Substitutions in an antibody Fv against a DUF2750 protein

The target, a DUF2750 domain-containing protein from Alteromonadaceae: MTQTFSDLIAMDAEQRAEYTFTALLSQGQLWGLTQKAVWAMLSAEGDACTPLFPDQQTAQHWSDVHFPGAKARAISLDELQNTLFSQWQPDEVMLMLFPVVREEDAIVVKIDEMQQAIAEEQAR

The starting Fv: VH: QVQLQQPGAELVKPGASVKLSCKASGYTFTDYLMNWVKQRPGQGLEWIGNVVFVEPVPNYNEKFKNKATLTVDTSSSTAYMQLSSLTSDDSAFYYCVRSTVVNVFYWGQGTLVTVSA VL: EIVMTQAAPSVPVTPGESVSISCRSSKSRLSGGYFTVLNWFLQRPGQSPQLLIYRTSKRASGVPDRFSGSGSETAFTLRTSRVEAEDVGVYYCMQGNVFSITFGSGTKLELK

The predicted pose of the binder on its target:
């Protein structure tokens, strides 16, 4: 069953996080935002967060409102696990899963929580 | 151990150019940004700009965009800053500073540039 | 365009005193979505600056726990309890994101 863009952005925060995780594993990639080759980092209660999205359209739609000048960039599962997490974890960067324009709520997870979830699914 | 090696001093003539080097070791060079900071003797710090290593894209403080050119050589893990059309106002310490995307800084020891006729 | 002001250019101290150094940003908030930090650096005589405090209140590796940082939107404080001789030098605040960095004017901590 194919989800439309409208179906995706209408989900609640928990559904969007689950969909994004499923997309990572089934499609082998997520989408982040970059500007001038630097990953977008936002403040959430004093913590640095980087937004991640299940596809280019959802990333660019949010970015056009909240982070103009940024571009959606695909991140393979390999790049995420073997490069970006190691770059981000020492700086305590958090992962903001699939924010949408209509509301401020989105699930934010620690990198080690995401790594553990990936490892558990791959062991099945 | 993180290390940023800069030459100790450069003596140059007015109107010339100089290219300052910063050789990095002890970390994965391409995972970080390299910043450059000016400090005239006895004075404060001024941010000149940085270079992002994934795609070498310089970002400049507007004050310095016509004075400094920032480049990198990833094969030698070396960052460079060229200063052009030197005047006595360019006499200063110039630091390279490694940073993360959230501005956690590690400083080099600096190069003293002296512009003298 | 942000101006960082350290109103006291120097602070004379006696070893063992507690001391506070202030820093004020010209903008009440940082906007635009980018994560922006407030850092503190110490430059000892004849040395390059070193990171003391990052992200307003986190101590860098190897920094004694007598150093602490605090602050809000535009007003920030570095505090050191029981000043030691090795704490003399110039303290700089810095505010910025990866595209724009501004240093404060500096506050010299010197022994009486």
């Amino acid at each position: 069953m194919t989800q439309t863009f409208s179906d995706l952005i209408a989900m609640d925060a928990e559904q969007r996080a689950e969909y994004t995780f499923t997309a990572l594993l089934s499609q082998g990639q997520l989408w982040g935002l970059t500007q001038k080759a630097v990953w977008a980092m936002l403040s959430a209660e004093g913590d640095a967060c980087t937004p991640l999205f299940p596809d280019q359209q959802t990333a660019q739609h949010w970015s056009d409102v909240h982070f103009p000048g940024a571009k959606a960039r695909a991140i393979s599962l390999d790049e995420l696990q073997n490069t970006l997490f190691s770059q981000w974890q020492p700086d305590e960067v958090m992962l903001m899963l699939f924010p949408v324009v209509r509301e401020e709520d989105a699930i934010v997870v620690k990198i080690d929580e995401m790594q553990q979830a990936i490892a558990e699914e791959q062991a099945r | 151990q993180v290390q940023l090696q800069q030459p100790g001093a450069e003596l140059v003539k007015p109107g010339a150019s100089v290219k300052l080097s910063c050789k990095a070791s002890g970390y994965t060079f391409t995972d970080y940004l390299m910043n450059w900071v000016k400090q005239r003797p006895g004075q404060g710090l001024e941010w000149i700009g940085n270079v992002v290593f994934v795609e070498p894209v310089p970002n400049y403080n507007e004050k310095f965009k016509n004075k400094a050119t920032l480049t990198v050589d990833t094969s030698s893990s070396t960052a460079y800053m060229q200063l052009s059309s030197l005047t006595s106002d360019d006499s200063a310490f110039y630091y390279c500073v490694r940073s993360t995307v959230v501005n956690v800084f590690y400083w080099g020891q600096g190069t003293l540039v002296t512009v003298s006729a | 365009e942000i101006v960082m002001t350290q109103a006291a250019p120097s602070v004379p101290v006696t070893p063992g005193e507690s001391v506070s150094i202030s820093c004020r940003s010209s903008k009440s908030r940082l906007s635009g979505g980018y994560f922006t930090v407030l850092n503190w650096f110490l430059q000892r005589p004849g040395q390059s600056p070193q990171l003391l405090i990052y992200r307003t209140s986190k101590r860098a590796s190897g920094v004694p726990d007598r150093f602490s940082g605090s602050g809000s939107e535009t007003a920030f404080t570095l505090r050191t309890s029981r000043v030691e001789a090795e704490d003399v030098g110039v303290y700089y605040c810095m505010q910025g994101n990866v595209f724009s960095i501004t240093f404060g004017s500096g506050t010299k901590l010197e022994l009486k």

The site centred on the target's loop and strand from Q35 to S43, together with G46 to A48, H66, F67, Q87, D91 and E92. Each chain is numbered sequentially, without an antibody numbering scheme. All structures and outcomes here were computed, with nothing measured in a lab. Each step was compared with the parent sequence, meaning the best design up to then.

1. Light-chain G32Y + F35Y changed CDR-L1. G32 had grazed target F67, while F35 lay against target M41, L42, S43, D47 and A48 and shared a backbone hydrogen bond with M41. The pair ranked far lower and was dropped. No reliable pose emerged, so neither tyrosine could be singled out.

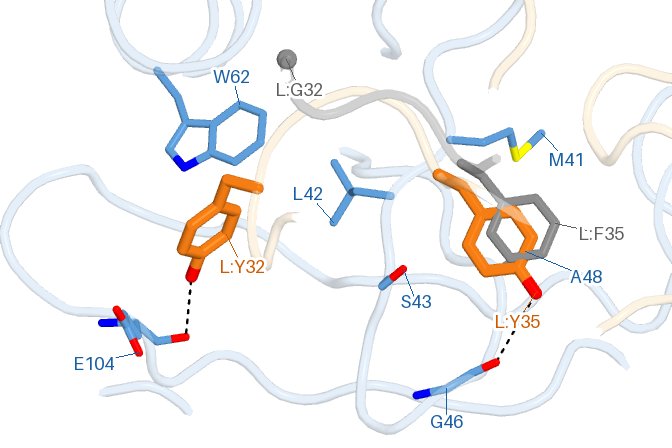
Light-chain G32Y + F35Y near target M41, L42, S43 and A48, with old side chains gray, new ones orange and target residues blue. Each close-up shows one of several predicted models, with close polar atoms joined by dashes; the text goes by what most predictions agree on, which may be fewer bonds.

2. Heavy-chain T100K + light-chain K58Y replaced a threonine hydrogen-bonded to target D91 and a lysine salt-bridged to target E92. Predicted binding was far worse, and the parent stayed. The pose was too uncertain to read, although disturbing both polar contacts with this acidic patch was a plausible cause.

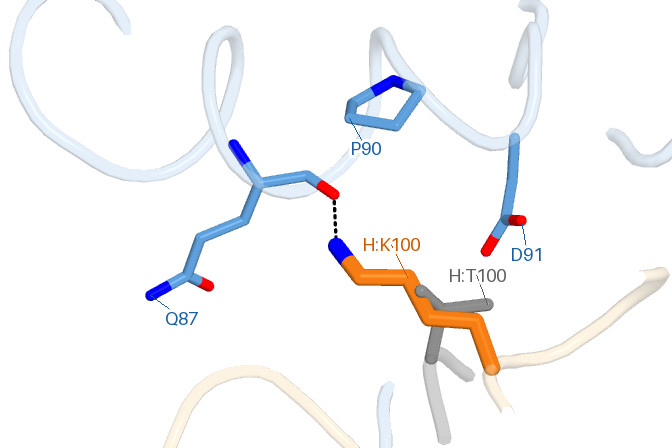
Heavy-chain T100K near target Q87, P90 and D91.

3. Light-chain Y34W enlarged a CDR-L1 residue that hydrogen-bonded to target Q35 and touched F67. The modelled interface improved greatly, and this became the parent sequence. Tryptophan lacked that hydrogen bond but covered target Q35, V38, W39, A40 and F67, while heavy-chain V101 and V102 gained nonpolar contacts. The larger ring probably filled a hydrophobic surface that tyrosine had left partly open.

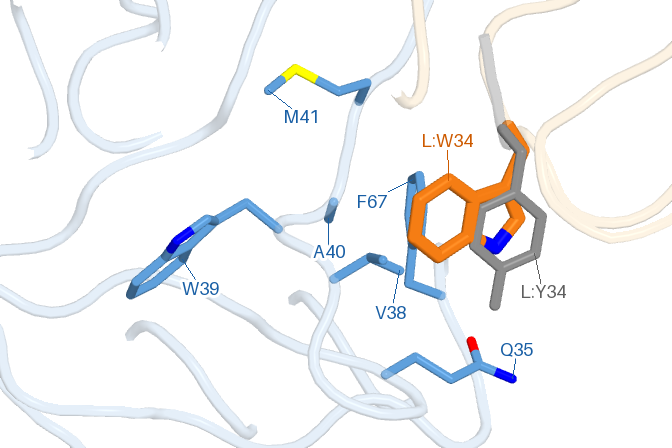
Light-chain Y34W among target Q35, V38, W39, A40 and F67.

4. Light-chain F35I exchanged the ring lying along target M41 to S43, D47 and A48 for a branched aliphatic group. The ranking was about the same, so F35 stayed. Isoleucine kept the backbone bond to M41 and all those neighbours except D47, suggesting that nonpolar bulk mattered more than aromaticity.

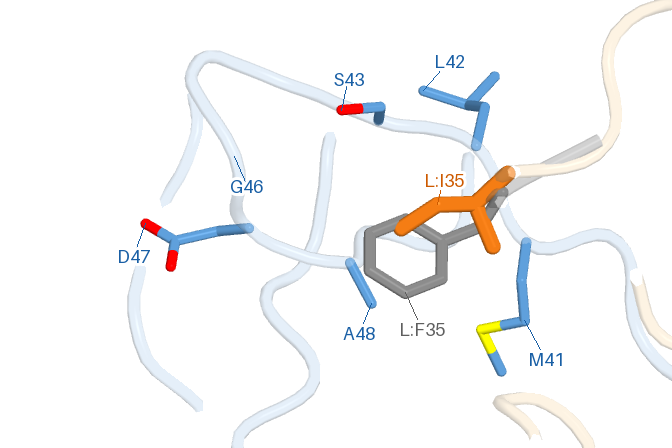
Light-chain F35I beside target M41, L42, S43, D47 and A48.

5. Heavy-chain P56A + light-chain G33P altered a CDR-H2 proline with no consistent target contact and a glycine that skimmed target M41, L42 and F67. The design was predicted to bind better, and both were carried forward. A56 stayed clear, but P33 rested against target F67. Light-chain W34 gained a hydrogen bond to target Q35 and light-chain R55 a salt bridge to target D47, though heavy-chain V102 lost some packing. Proline may have stiffened CDR-L1 usefully, but the substitutions were not separated.

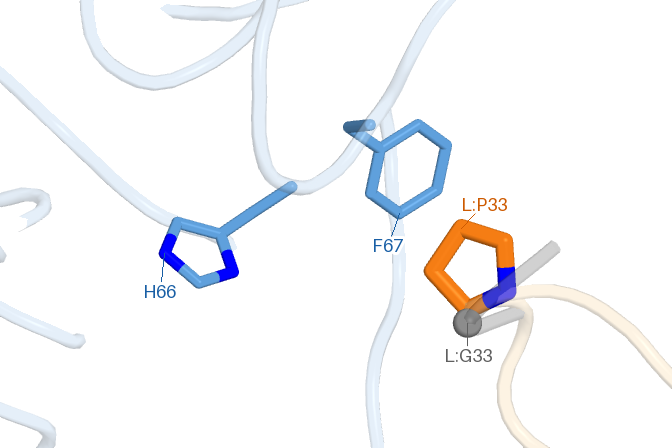
Light-chain G33P next to target H66 and F67.

6. Heavy-chain V101Y + light-chain P33F put aromatics where valine had touched target V38 and M41 and proline had touched F67. The modelled interface deteriorated sharply, and both were discarded. F33 reached target H66, F67 and P68, but Y101 lost M41. The light chain also lost the W34 hydrogen bond to target Q35 and the R55 salt bridge to target E92. Either ring may have been too bulky.

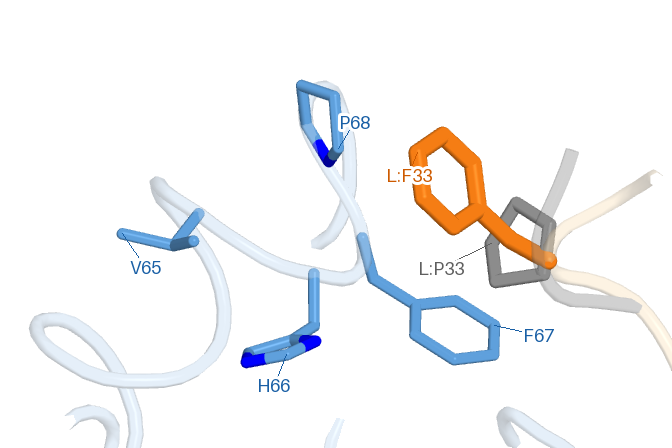
Light-chain P33F beside target H66, F67 and P68.

7. Light-chain P33T + F35R made polar the residues facing target F67 and the patch around M41 and A48. This ranked far lower and was not kept. T33 hydrogen-bonded to the backbone of target H66, and R35 to S43 and the backbone of G46 and D47, while light-chain W34 lost its bond to target Q35. The new bonds may not have repaid the cost of stripping water from polar groups.

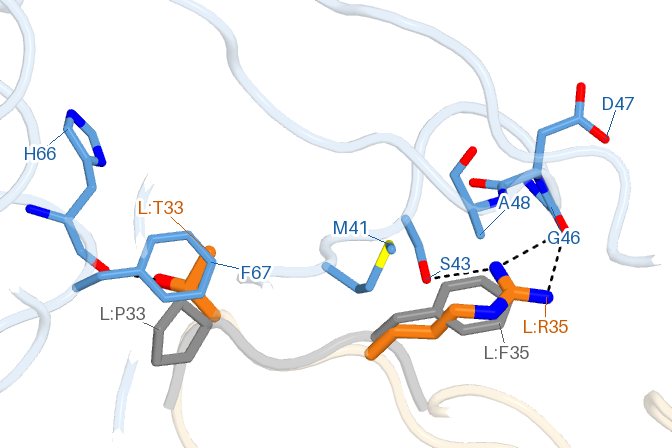
Light-chain P33T + F35R with target M41, S43, G46, D47, H66 and F67.

8. Heavy-chain D31E + T100G changed residues hydrogen-bonded to target Q87 and D91, respectively. The pair was predicted to destabilize the complex and was rejected. E31 touched target S86 and Q87 without a hydrogen bond, and G100 hardly reached D91. Heavy-chain V101 gained a backbone bond to D91 but left target V38, and heavy-chain N59 lost a bond to target K36. The original short polar side chains apparently fitted better.

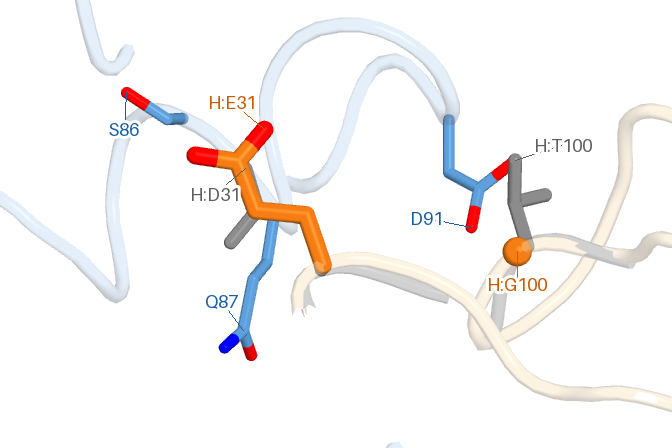
Heavy-chain D31E + T100G near target S86, Q87 and D91, with the old binder laid onto the new pose.

9. Light-chain P33S replaced only the proline against target F67. It was predicted to bind worse, so proline stayed. Serine still touched F67 and, like threonine earlier, hydrogen-bonded to the backbone of target H66. Proline's rigidity or compact nonpolar ring therefore seemed worth more than an added hydrogen bond.

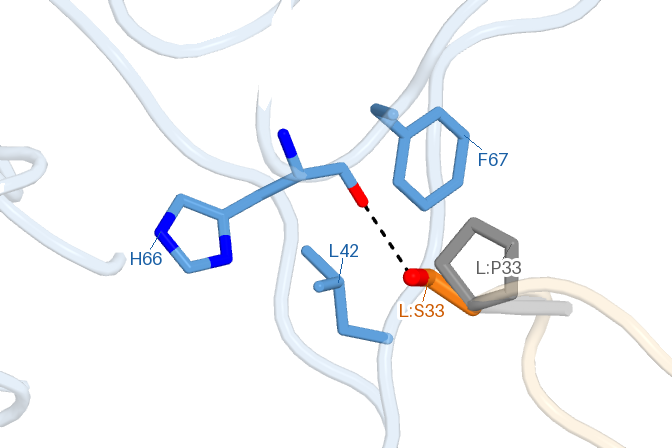
Light-chain P33S near target L42, H66 and F67.

10. Light-chain W34H + F99E replaced the tryptophan spanning target Q35, V38 to M41 and F67, and a CDR-L3 phenylalanine against target K36 and V38. The design ranked far lower and was set aside. H34 retained only F67, and E99 traded its packing for a hydrogen bond to Q35. Uncovering so much nonpolar surface was the likely cost.

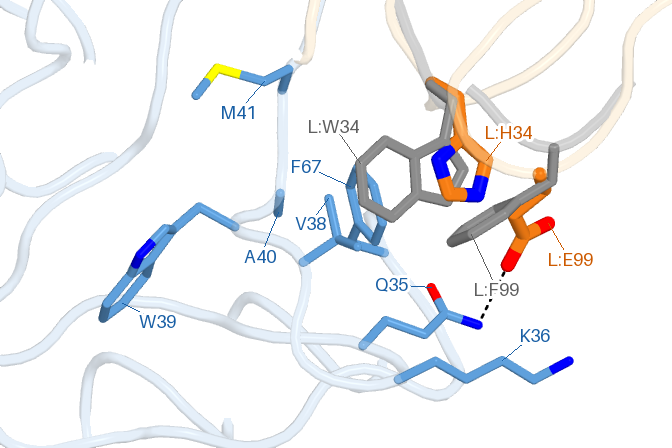
Light-chain W34H + F99E around target Q35, K36, V38, W39 and F67.

11. Light-chain V98P changed a CDR-L3 valine that had no persistent target contact in this parent. The modelled interface deteriorated, and valine was retained. P98 touched target V38 and light-chain F99 reached target Q35, but light-chain W34 lost its hydrogen bond to Q35. Proline may have shifted the loop unfavorably, though the contacts gave no clear answer.

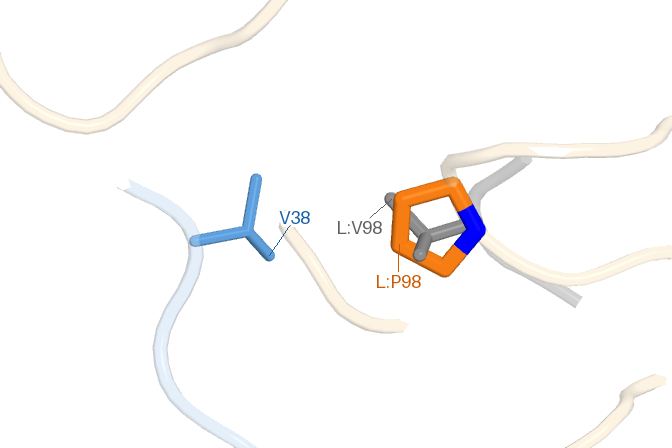
Light-chain V98P beside target V38.

12. Heavy-chain P58A + V101T altered a proline with no lasting target contact and the valine against target V38 and M41. The ranking hardly moved, and the parent was kept. A58 made no steady contact either, and T101 held V38 but lost M41. Threonine's valine-like size may have made it tolerable.

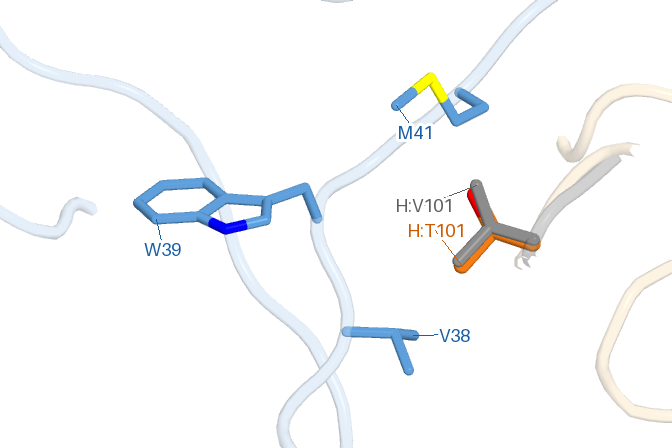
Heavy-chain V101T near target V38, W39 and M41.

13. Heavy-chain V101P + light-chain V37M changed that same CDR-H3 valine against target V38 and M41, plus a CDR-L1 valine without regular target contact. The pair was predicted to stabilize the complex and entered the parent sequence. P101 kept both contacts, while M37 made none consistently. Heavy-chain V102 regained target M41 and A48, and light-chain Y54 hydrogen-bonded to target E92, although light-chain R55 lost its bridge to target D47. Either substitution could have helped by adjusting the loops.

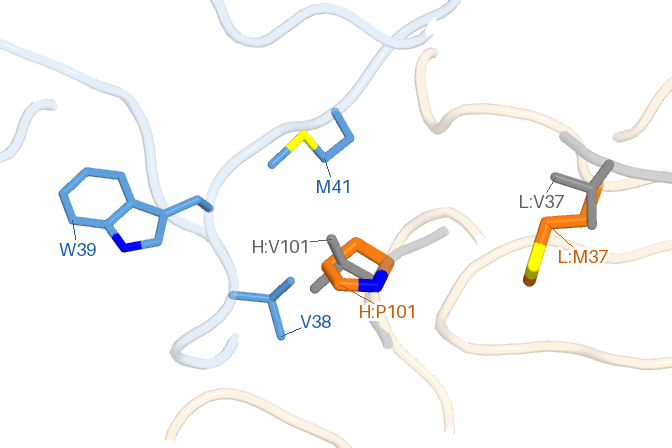
Heavy-chain V101P + light-chain V37M with target V38, W39 and M41.

14. Heavy-chain N59D + light-chain W34F replaced an asparagine hydrogen-bonded to target K36 and the tryptophan covering target Q35, V38 to A40 and F67. Predicted binding was far worse, and neither was kept. D59 formed a salt bridge with K36, but F34 touched only Q35 and V38, and light-chain P33 shifted toward target A40 and M41. The smaller ring was the likelier culprit, given the other variants at position 34.

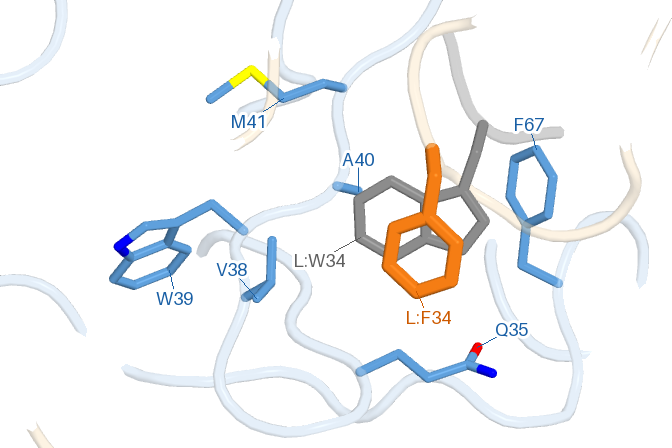
Light-chain W34F among target Q35, V38, W39, A40 and F67.

15. Heavy-chain P101N + light-chain F99I changed the proline against target V38 and M41 and the phenylalanine against target K36 and V38. The modelled interface deteriorated greatly, so the parent stood. N101 touched M41 and hydrogen-bonded to the backbone of target W39, while I99 only brushed K36. Both had left V38, and light-chain W34 and Y54 lost their hydrogen bonds. Poorer packing around V38 probably contributed, even though light-chain V98 now reached it.

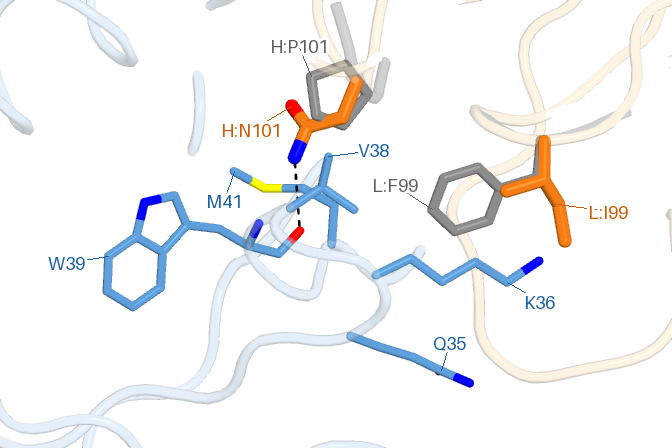
Heavy-chain P101N + light-chain F99I near target K36, V38, W39 and M41.

16. Heavy-chain E55L removed the charge from a CDR-H2 residue resting against target A37. It ranked about level with the parent and was not adopted. Leucine made the same contact, suggesting that the charge mattered little there.

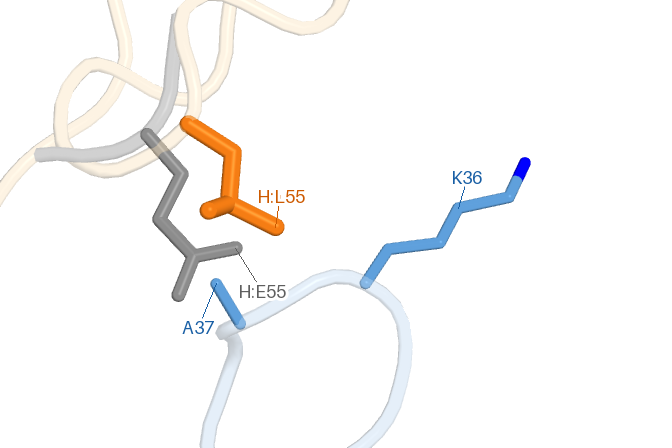
Heavy-chain E55L beside target K36 and A37.

17. Light-chain F35E + Y54R put charges in place of the ring along target M41 to S43, D47 and A48, and the framework tyrosine hydrogen-bonded to target E92. This ranked far lower and was discarded. E35 lost the backbone bond to M41 and merely grazed S43, R54 scarcely met target D91, and heavy-chain T100 lost D91. Glutamate probably suited neither the nonpolar patch nor nearby target D47, although Y54R may have shared the blame.

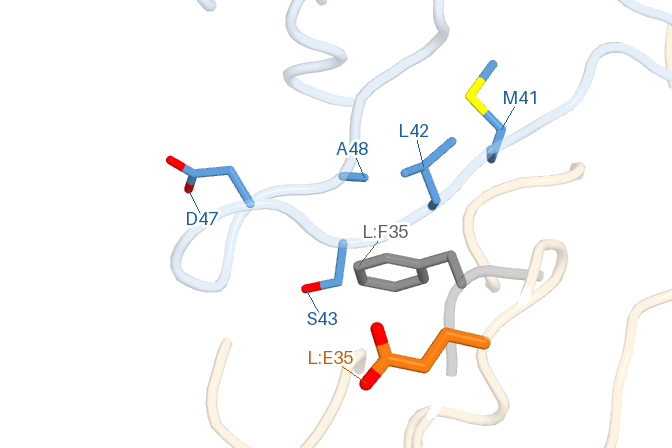
Light-chain F35E near target M41, L42, S43, D47 and A48.

The best design came from step 13 and carried heavy-chain P56A + V101P and light-chain G33P + Y34W + V37M. It ranked far above the start, with a confidently modelled interface.

Its sequence: VH: QVQLQQPGAELVKPGASVKLSCKASGYTFTDYLMNWVKQRPGQGLEWIGNVVFVEAVPNYNEKFKNKATLTVDTSSSTAYMQLSSLTSDDSAFYYCVRSTPVNVFYWGQGTLVTVSA VL: EIVMTQAAPSVPVTPGESVSISCRSSKSRLSGPWFTMLNWFLQRPGQSPQLLIYRTSKRASGVPDRFSGSGSETAFTLRTSRVEAEDVGVYYCMQGNVFSITFGSGTKLELK

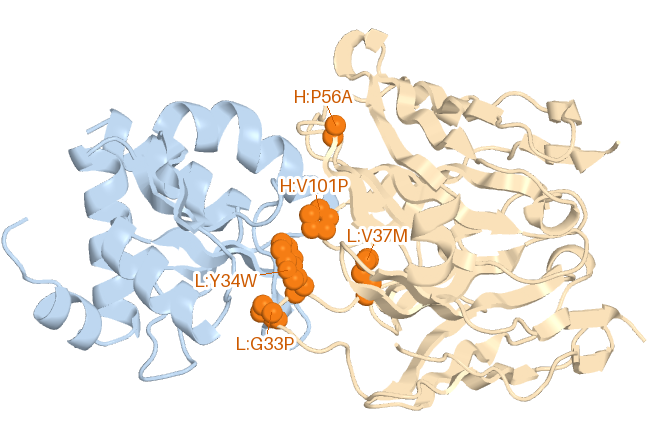
The final complex, with the target pale blue, the binder pale orange and side chains that differ from the start as orange spheres.

For this target, the predictions favored a nonpolar core led by CDR-L1. The clearest preference was tryptophan at light-chain 34, covering target V38 to A40 and F67. Beside it they favored proline at 33 and a sizeable hydrophobic residue at 35, either phenylalanine or isoleucine, with its backbone bonded to target M41. The best design also placed compact residues at heavy-chain 101 and 102 against target M41, and light-chain F99 against target K36 and V38.

Around that core, the predictions favored keeping the polar partners: heavy-chain D31, N59 and T100 for target Q87, K36 and D91, and light-chain Y54, R55 and K58 for target E92. None of these was changed alone, so their individual worth remained uncertain. The models argued against smaller rings at light-chain 34, charges at light-chain 35, proline at light-chain 98, and giving up snug nonpolar packing for extra hydrogen bonds.